A nanobody against a fungal ubiquitin-like domain

The surface this nanobody covers is made mostly of loops, with a short helical turn and a little strand. It is rich in alanine, proline and valine, with a few charged residues and exposed backbone. It belongs to a ubiquitin-like domain-containing protein from the fungal order Hypocreales. All structures and binding outcomes here come from computation, and none has been measured.

Target sequence: MADVPLQVISDNAVSERRITPSWTIGQLRAKLETVTGIPPAAQTLTLQAAPGAERIPIDAAGDDGIRLCAFPLVPYAELHCDKFVSAIFLA

Starting nanobody: QVQLQESGGGLVQAGGSLRLSCAASGSLSEFDVMGWYRQAPGKEREFVATIGYGGGAAYADSVKGRFTISRDNAKNTVYLQMNSLKPEDTAVYYCAVYVYSPSSGPRYPVYWGQGTQVTVSS

Predicted structure:
């Protein structure tokens, strides 16, 4: 099945990943853990569909059952996966 | 193959409003993304707004708060409500559809309308 290429951006990495529009947000979180190392519960997900566009939260509704196709998954959009549990900045 | 038919452009005074429409024909799916771009004379085409099947919408900073994108999935039609128009909004506005297609690969089979002129006079 063809997927949409997105640039996944986290503190530690930028990688191009193929994202399936029919996935739920919960399924996306599981996939992003393997890419970013950020546990699903600690992920904050925002999408920037184009240069100059606002970053929109895709997880703001608090419903991980929402399918990704609800949002404008434009090829090569930026998907930001940030760790919101951020007490650890230094060892 | 998708064909796009735009309407609603015209001449309006600054501070006025216009509503653009774009009807898509052909096979669209819940995975297709619809949007609007614009191109002013002597400038590159720039992003205005996009919307996913479930209504998730994103805007360029320059139009946020003034423009609203919406879509009617039953009619395969996308709208752009443009309020508080400024002379800087003068451009040809293009409807775009990003078609999700297994056979096209990931490179973005994008279909464009022919454009509709919006002119905002001071």
């Amino acid at each position: 099945m063809a997927d949409v290429p997105l640039q996944v951006i986290s503190d530690n990495a930028v990688s191009e990943r193929r994202i399936t529009p029919s996935w739920t947000i919960g399924q996306l979180r599981a996939k992003l853990e393997t890419v970013t190392g950020i546990p699903p519960a600690a992920q904050t997900l925002t999408l920037q569909a184009a240069p100059g566009a606002e970053r929109i939260p895709i997880d703001a509704a608090g419903d991980d059952g929402i399918r990704l196709c609800a949002f404008p998954l434009v090829p090569y959009a930026e998907l930001h996966c940030d760790k919101f549990v951020s007490a650890i900045f230094l060892a | 193959q998708v064909q796009l038919q735009e309407s609603g452009g015209g001449l309006v005074q600054a501070g006025g409003s216009l509503r653009l429409s774009c009807a898509a024909s052909g096979s669209l799916s819940e995975f297709d993304v619809m949007g609007w771009y614009r191109q002013a004379p002597g400038k590159e085409r720039e992003f205005v707004a996009t919307i996913g099947y479930g209504g998730g919408a994103a805007y360029a900073d320059s139009v946020k708060g003034r423009f609203t994108i919406s879509r009617d999935n039953a009619k395969n039609t996308v709208y752009l409500q443009m309020n508080s128009l400024k002379p800087e909004d003068t451009a040809v506005y293009y409807c775009a559809v990003y078609v999700y297609s297994p056979s096209s690969g990931p490179r973005y089979p994008v279909y464009w309308g022919q454009g509709t002129q919006v002119t905002v006079s001071s």

Numbering runs sequentially along each chain, without an antibody scheme. In the starting model, CDR1 places F31 against target P21, S22 and C69 and V33 against target P72, while E30 forms a salt bridge with target R67. CDR2 makes backbone hydrogen bonds with target C69, A70 and E54, and framework K64 pairs with the charge of target E54. In CDR3, Y98 and Y108 meet target P75, and Y100 reaches toward the target's amino terminus. Each variant is compared with the working design, the best so far. Mutations always refer to the nanobody.

G54F+Y59Q+Y108L ranks far lower than the starting design. In CDR2, G54 lies at the edge of target C69 and A70, and Y59 hydrogen-bonds to target E54; in CDR3, Y108 rests against target P75. The variant has no reliable modelled pose, so its contacts are unknown. A phenylalanine may crowd the helical turn, but two tyrosine rings disappear at the same time.

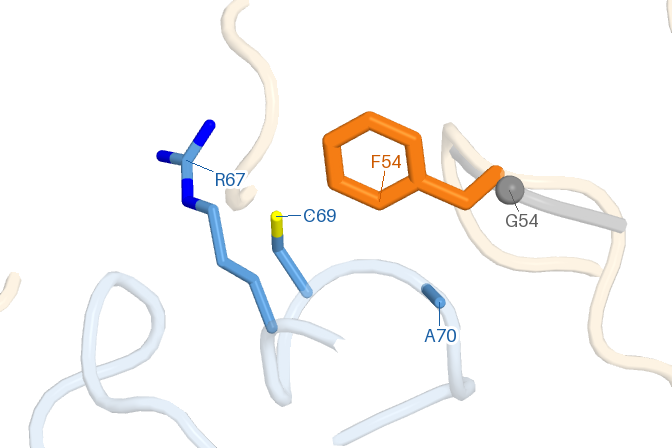
G54F laid onto the earlier pose near target R67, C69 and A70, with the old side chain gray, the new one orange and target residues blue. Dashes in these pictures mark polar contacts in a single prediction; a bond that most other predictions lack is treated as absent in the text.

Y53W+Y98S+P106S ranks lower. Before mutation, Y53 bonds through its backbone to target C69, Y98 covers target V74 and P75, and P106 sits at the fringe of the interface. The new complex is too uncertain to read. Replacing an aromatic ring with a small polar serine plausibly leaves that nonpolar patch uncovered, though the other mutations may contribute.

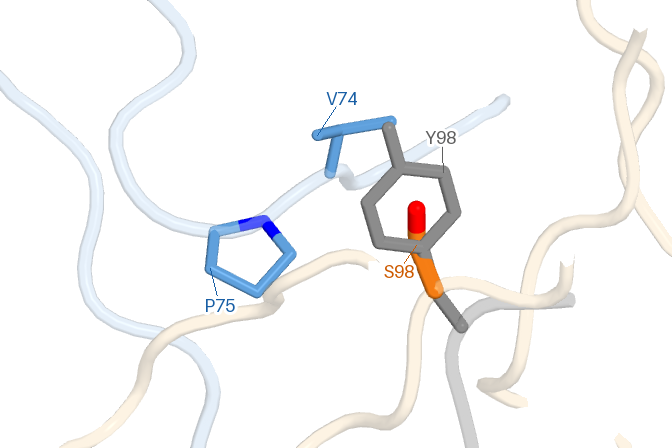
Y98S placed on the earlier pose, with target V74 and P75.

With G52S+Y100W, the design ranks far lower. Nanobody G52 only skims target residues 69 to 72, whereas Y100 lies against target A2, V4 and P21 and hydrogen-bonds to the A2 backbone. No trustworthy pose emerges. Tryptophan is wider than tyrosine and lacks its hydroxyl, which could matter here, but this pair alone cannot separate the two mutations.

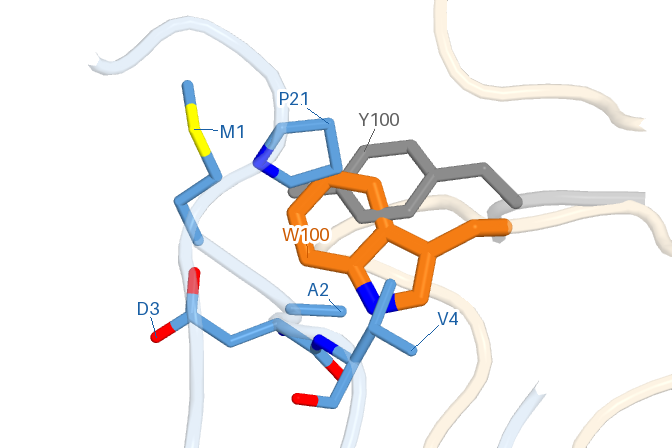
Y100W superimposed on the earlier pose, beside target M1, A2, D3, V4 and P21.

G54V+P102G also ranks lower. Both original residues make only glancing contact, G54 with target C69 and A70, and P102 in CDR3 with target A2. The variant's placement is uncertain, and contacts do not explain the result. Exchanging proline for glycine generally loosens a loop, which is one possible cost.

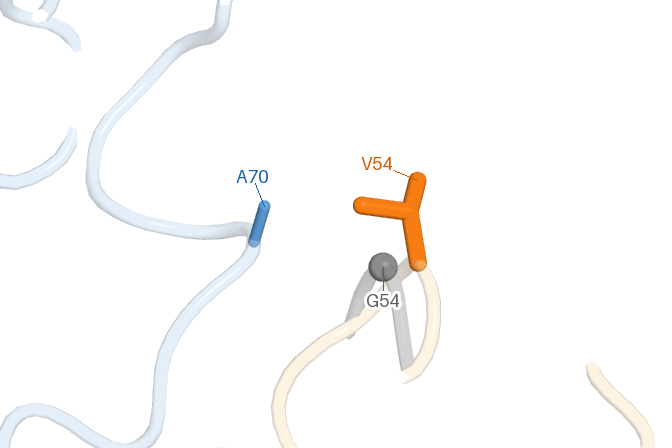
G54V next to target A70.

F31W+I51M+Y108R ranks far lower. In the working design, F31 sits among target P21, S22 and C69, I51 grazes target P72, and Y108 covers target P75. The model cannot place the variant with confidence. A larger ring may not fit at position 31, and a charged arginine may be a poorer partner for proline than tyrosine is.

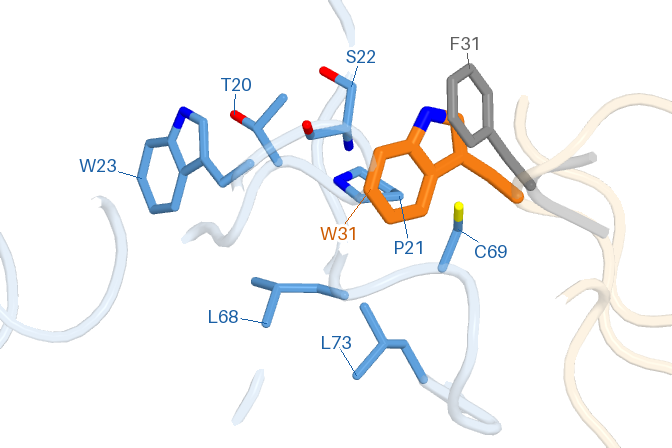
F31W laid onto the earlier pose, with target residues including P21, S22 and C69.

G52S+R107E ranks far higher and becomes the working design. Where glycine hardly engaged the target, S52 hydrogen-bonds to the backbone of target A70 and sits against target F71. Nanobody T50 gains contact with target V74, while the backbone bonds from nanobody Y53 and G56 to target C69 and A70 disappear. Serine seems well suited to a tight space lined with backbone groups. Position 107 in CDR3 has no persistent contact before or after, but its charge reversal could still contribute. The result also casts suspicion on Y100W in the earlier pairing with G52S.

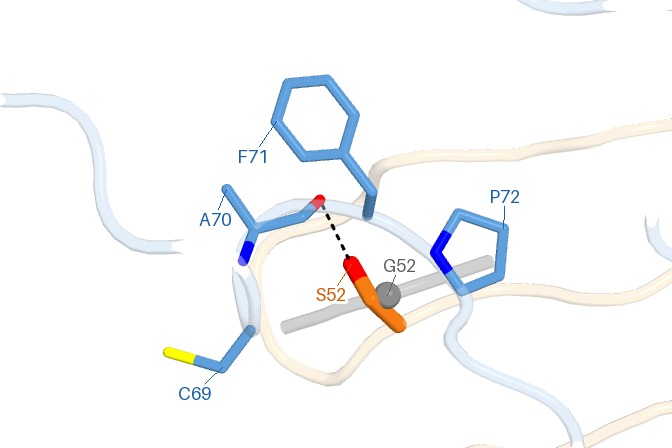
G52S among target C69, A70, F71 and P72.

G54V+G56I ranks higher, and both mutations are carried forward. These CDR2 glycines offered the target little or nothing. Now V54 touches target A70, and nanobody I56 lies across target F71 and P72. Nanobody F31 also reaches target M1 and Y100 reaches target L73, while T50 loses target P72 and V74. Branched hydrocarbon side chains probably help by covering a nonpolar surface. G54V appeared earlier in a lower-ranking variant, so its value may depend on the mutations around it.

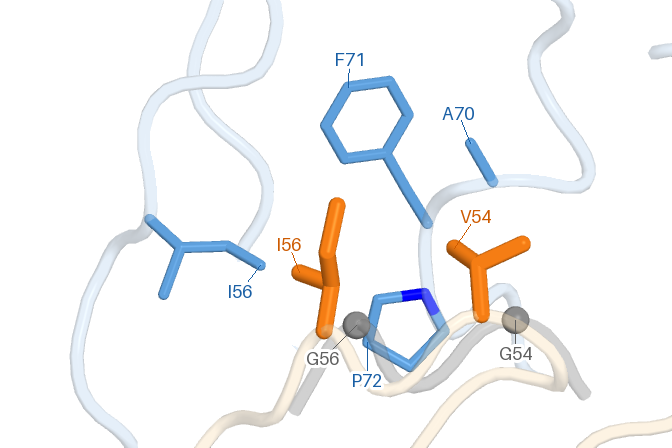
G56I and G54V with target I56, A70, F71 and P72.

S52P+Y59Q ranks lower. P52 still contacts target F71 and P72 and rests on A70, but it cannot donate serine's hydrogen bond. Nanobody I56 picks up a backbone bond to target A70, yet both it and V33 lose target P72, and V54 loses target A70. Q59 keeps the bonds to target E54, which use the nanobody's backbone. The rearrangement around position 52 is the more visible cost, although losing the tyrosine ring may matter too.

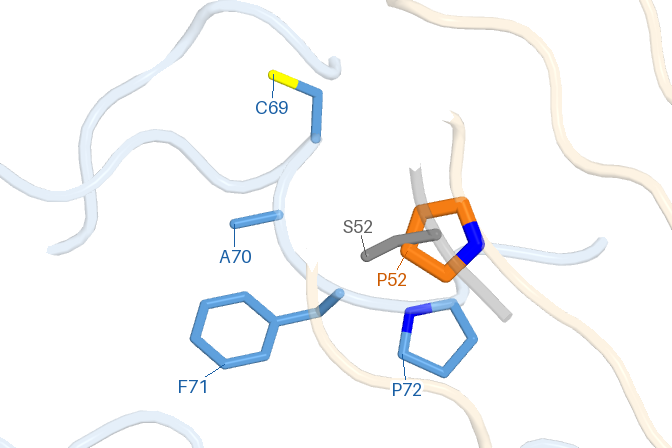
S52P beside target C69, A70, F71 and P72.

S52R+I56G+Y98F ranks far lower. It removes the serine that bonds to target A70, the isoleucine over target F71 and P72, and the hydroxyl of the ring covering target V74 and P75. There is no dependable pose to inspect. A long, charged arginine is probably hard to accommodate where serine fits, and the conservative Y98F cannot be judged in this company.

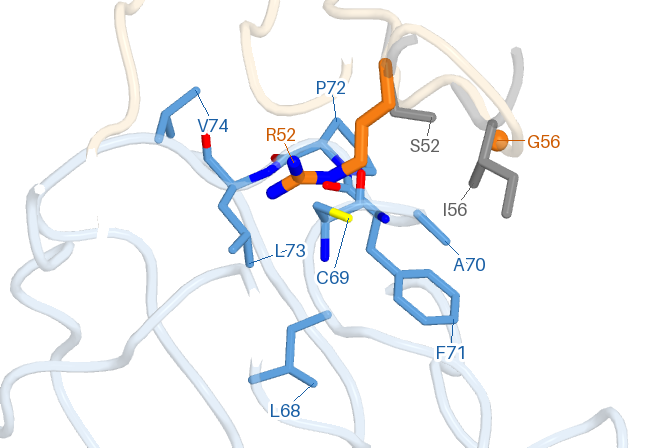
S52R and I56G set on the earlier pose, alongside target residues L68 to V74.

For Y59I+Y98P, the result is a lower rank. I59 preserves the backbone bonds to target E54. P98 keeps contact with target P75 but no longer reaches V74 as tyrosine did. Nanobody T50 regains target P72 and V74 and nanobody I56 adds target A70, while framework D61 loses some contact with target G52. The added contacts apparently do not make up for replacing the tyrosines.

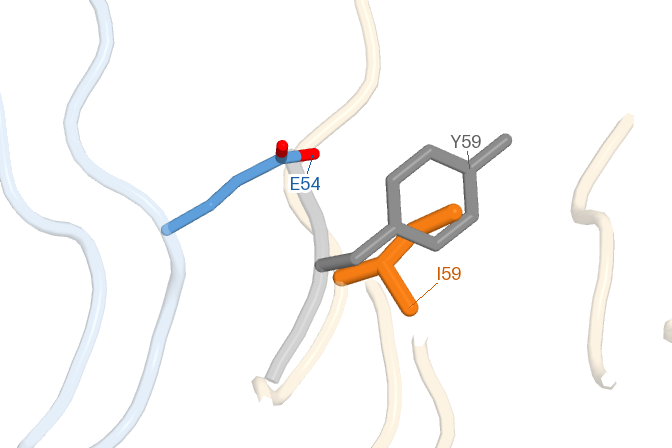
Y59I and target E54.

A57R+G105S+P109Y ranks higher and is adopted as the working design. In CDR3, G105 only brushed target A2, whereas S105 touches target M1 and hydrogen-bonds to its backbone. Neighbouring P106 gains a backbone bond to target D3, and nanobody I56 extends to target A70. Position 57 in CDR2 remains peripheral, and position 109 has no lasting contact as either residue. A better hold on the target's amino terminus is a plausible explanation, but none of the three mutations is isolated.

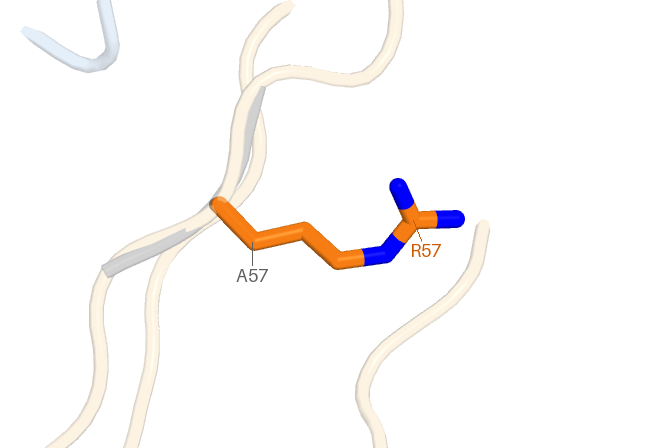
A57R, with no target residue near enough to be drawn.

F31G+I56S+R57A ranks far lower. G31 retains only a trace of phenylalanine's contact with target M1, S22 and C69, and S56 merely grazes the A70, F71 and P72 patch that isoleucine covered. Position 57 stays marginal. CDR3 also loses contacts with target P21, M1 and D3. Stripping away two hydrophobic side chains likely accounts for much of the drop.

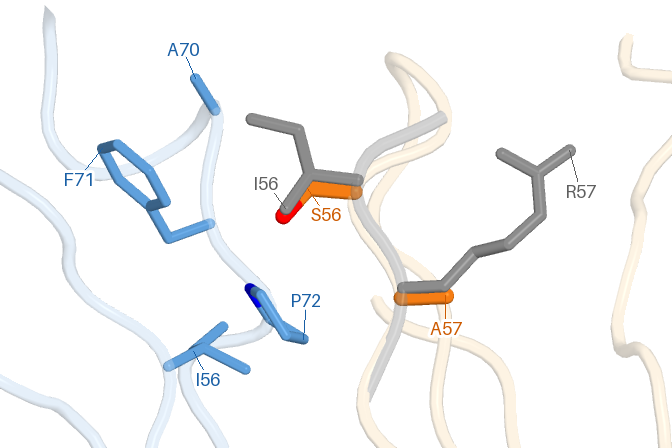
I56S and R57A with target I56, A70, F71 and P72.

The pair V33L+Y100W ranks far lower. L33 extends beyond target P72 to L73 and V74, but nanobody S52 loses its contact with P72. Y100 in the working design touches target V4, P21 and L73 and hydrogen-bonds to the L73 backbone. W100 keeps V4 but shifts to A2 and P75, giving up that bond, and the bond from P106 to target D3 goes too. Both variants containing Y100W fall far, which suggests that tyrosine's shape and hydroxyl suit this site, although leucine may also crowd its neighbours.

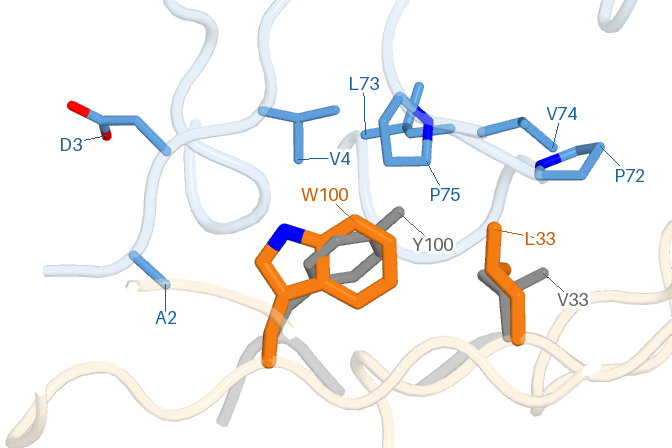
Y100W and V33L with target A2 to V4 and P72 to P75.

S104V+P106T ranks about level with the working design, which is retained. Position 104 stays at the margin, near target A2 as serine and M1 as valine. T106 keeps the backbone bond to target D3 and adds further contact with it. Nanobody S101 and S105 gain backbone bonds to target A2 and M1, while P102 loses M1. This part of CDR3 seems tolerant, and extra hydrogen bonds need not improve predicted binding.

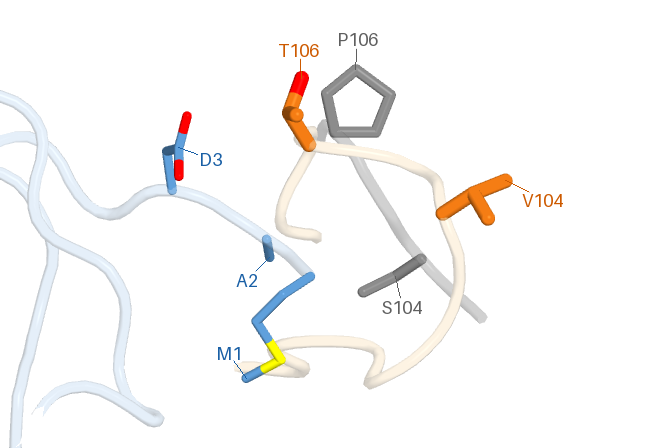
P106T and S104V beside target M1, A2 and D3.

F31I+I51V+A58L ranks far lower. It replaces the ring that meets target M1, S22 and C69, shortens I51 near target P72, and enlarges A58, a CDR2 residue that touches target I56. The modelled arrangement is unreliable. Isoleucine may be a poor substitute for a flat ring, or leucine may need more room than position 58 offers.

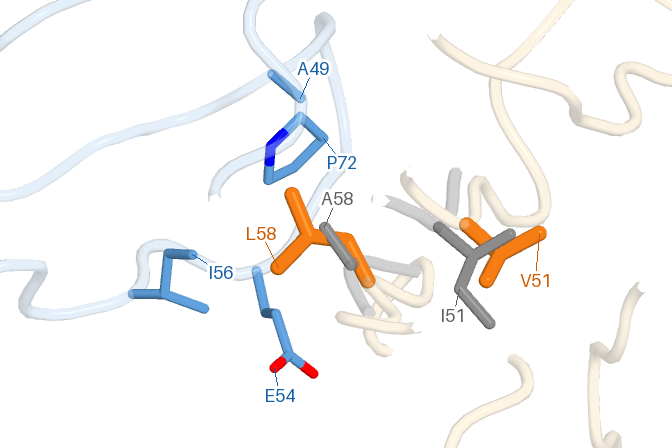
A58L and I51V with target A49, E54, I56 and P72.

S52P+Y98S ranks far lower. Proline again gives up serine's hydrogen bond to target A70. Nanobody I56 again forms a backbone bond there, but it and V54 lose their nonpolar contacts with A70, and it also loses target P72. S98 touches target P75 without reaching V74. The drop exceeds that of S52P+Y59Q on an earlier working design, consistent with an added cost from shrinking position 98.

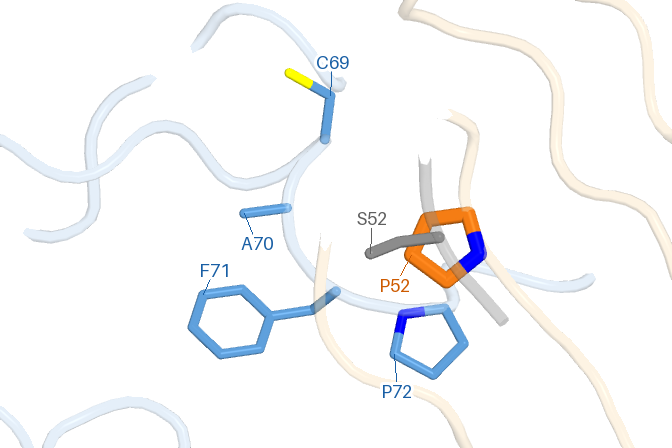
S52P with the target stretch from C69 to P72.

With I56D+E107Q, the variant ranks far lower. Nanobody I56 covers target A70, F71 and P72, while E107 is only loosely near target A2. No convincing pose is obtained. Burying aspartate against nonpolar residues would strip water from its charge without providing a partner, making I56D the likelier cause, though a role for the charge at 107 remains possible.

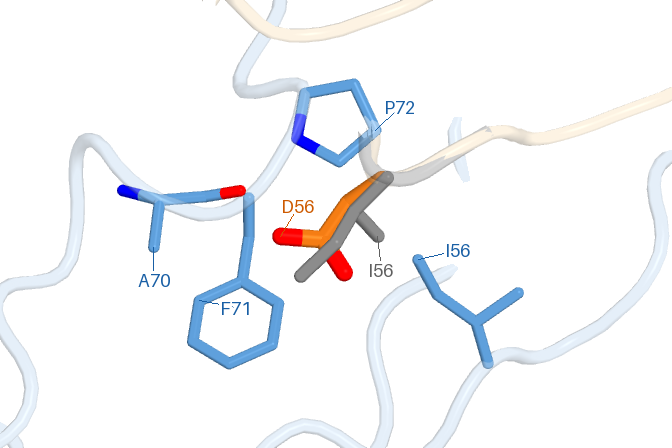
I56D laid onto the earlier pose near target I56, A70, F71 and P72.

Y59A+Y98H ranks far lower. A59 keeps the backbone bonds to target E54, and H98 still touches target V74 and P75. The visible loss lies elsewhere, in the bond from nanobody P106 to target D3, so contacts explain little of this large drop. Histidine is smaller and more polar than tyrosine, and the ring at 59 may help support the nanobody's own structure.

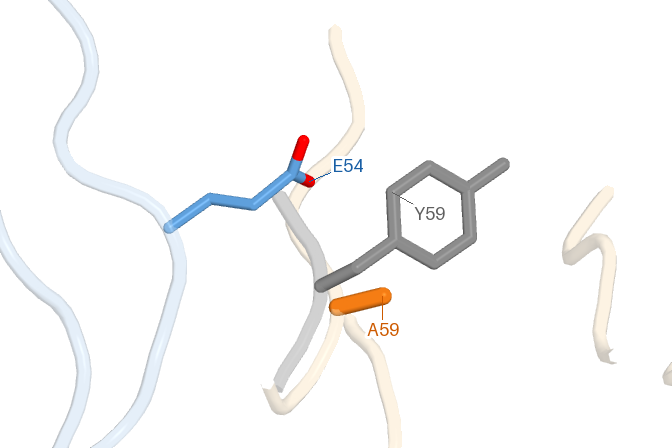
Y59A next to target E54.

F31L+A58I ranks far lower. The original residues meet target M1, S22 and C69 and target I56, respectively, and the variant cannot be positioned with any certainty. As with F31I+I51V+A58L, an aliphatic residue replaces the ring while position 58 grows, so the two possible costs remain entangled.

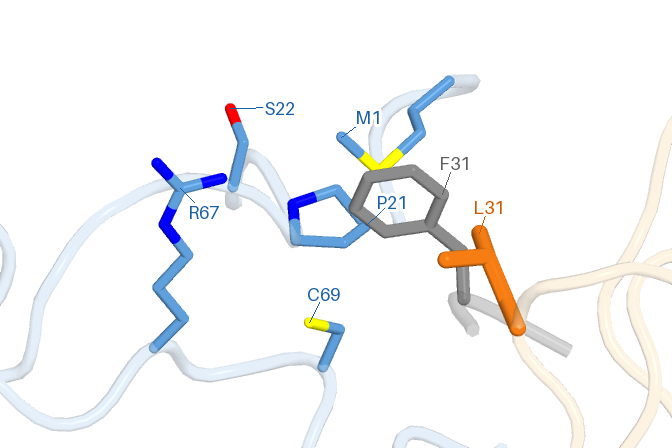
F31L on the earlier pose, with target M1, P21, S22, R67 and C69.

The best design overall carries G52S+G54V+G56I+A57R+G105S+R107E+P109Y. It ranks far higher than the starting nanobody, and its interface is predicted with confidence.

Final nanobody: QVQLQESGGGLVQAGGSLRLSCAASGSLSEFDVMGWYRQAPGKEREFVATISYVGIRAYADSVKGRFTISRDNAKNTVYLQMNSLKPEDTAVYYCAVYVYSPSSSPEYYVYWGQGTQVTVSS

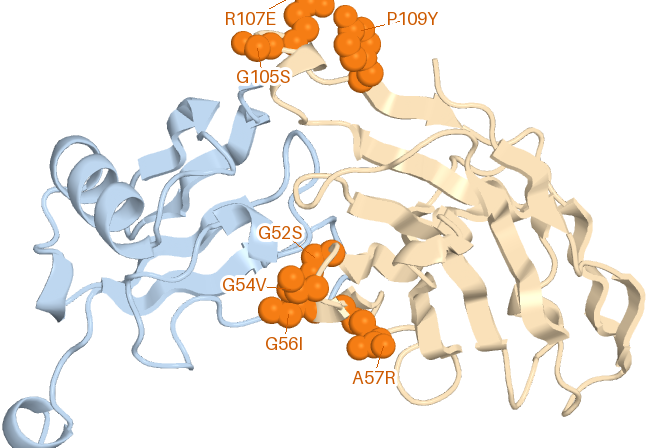
The final complex, with the target pale blue, the nanobody pale orange and the side chains that differ from the start as orange spheres.

The predictions favor a binder that closely covers the target's nonpolar stretch from A70 to P75. On the nanobody, that means a small hydrogen-bond donor at 52, serine, facing the backbone of target A70, with branched hydrophobic residues at 54 and 56 and valine at 33 beside target P72. They favor keeping F31 against target M1, S22 and C69, Y98 over target V74 and P75, Y100 among target V4, P21 and L73, and Y108 at target P5 and P75. Polar contacts complete the modelled interface: S105 and P106 with the target's amino-terminal backbone, Y59 and K64 with target E54, and E30 with target R67. The salt bridges are never tested by mutating their nanobody partners.

The predictions disfavor proline or arginine at 52, tiny or charged residues at 56, tryptophan at 100, bulk at 58, and replacement of F31, Y59 or Y98. Because every variant combines mutations, these are inferred preferences, best supported where the same pattern recurs with different partners.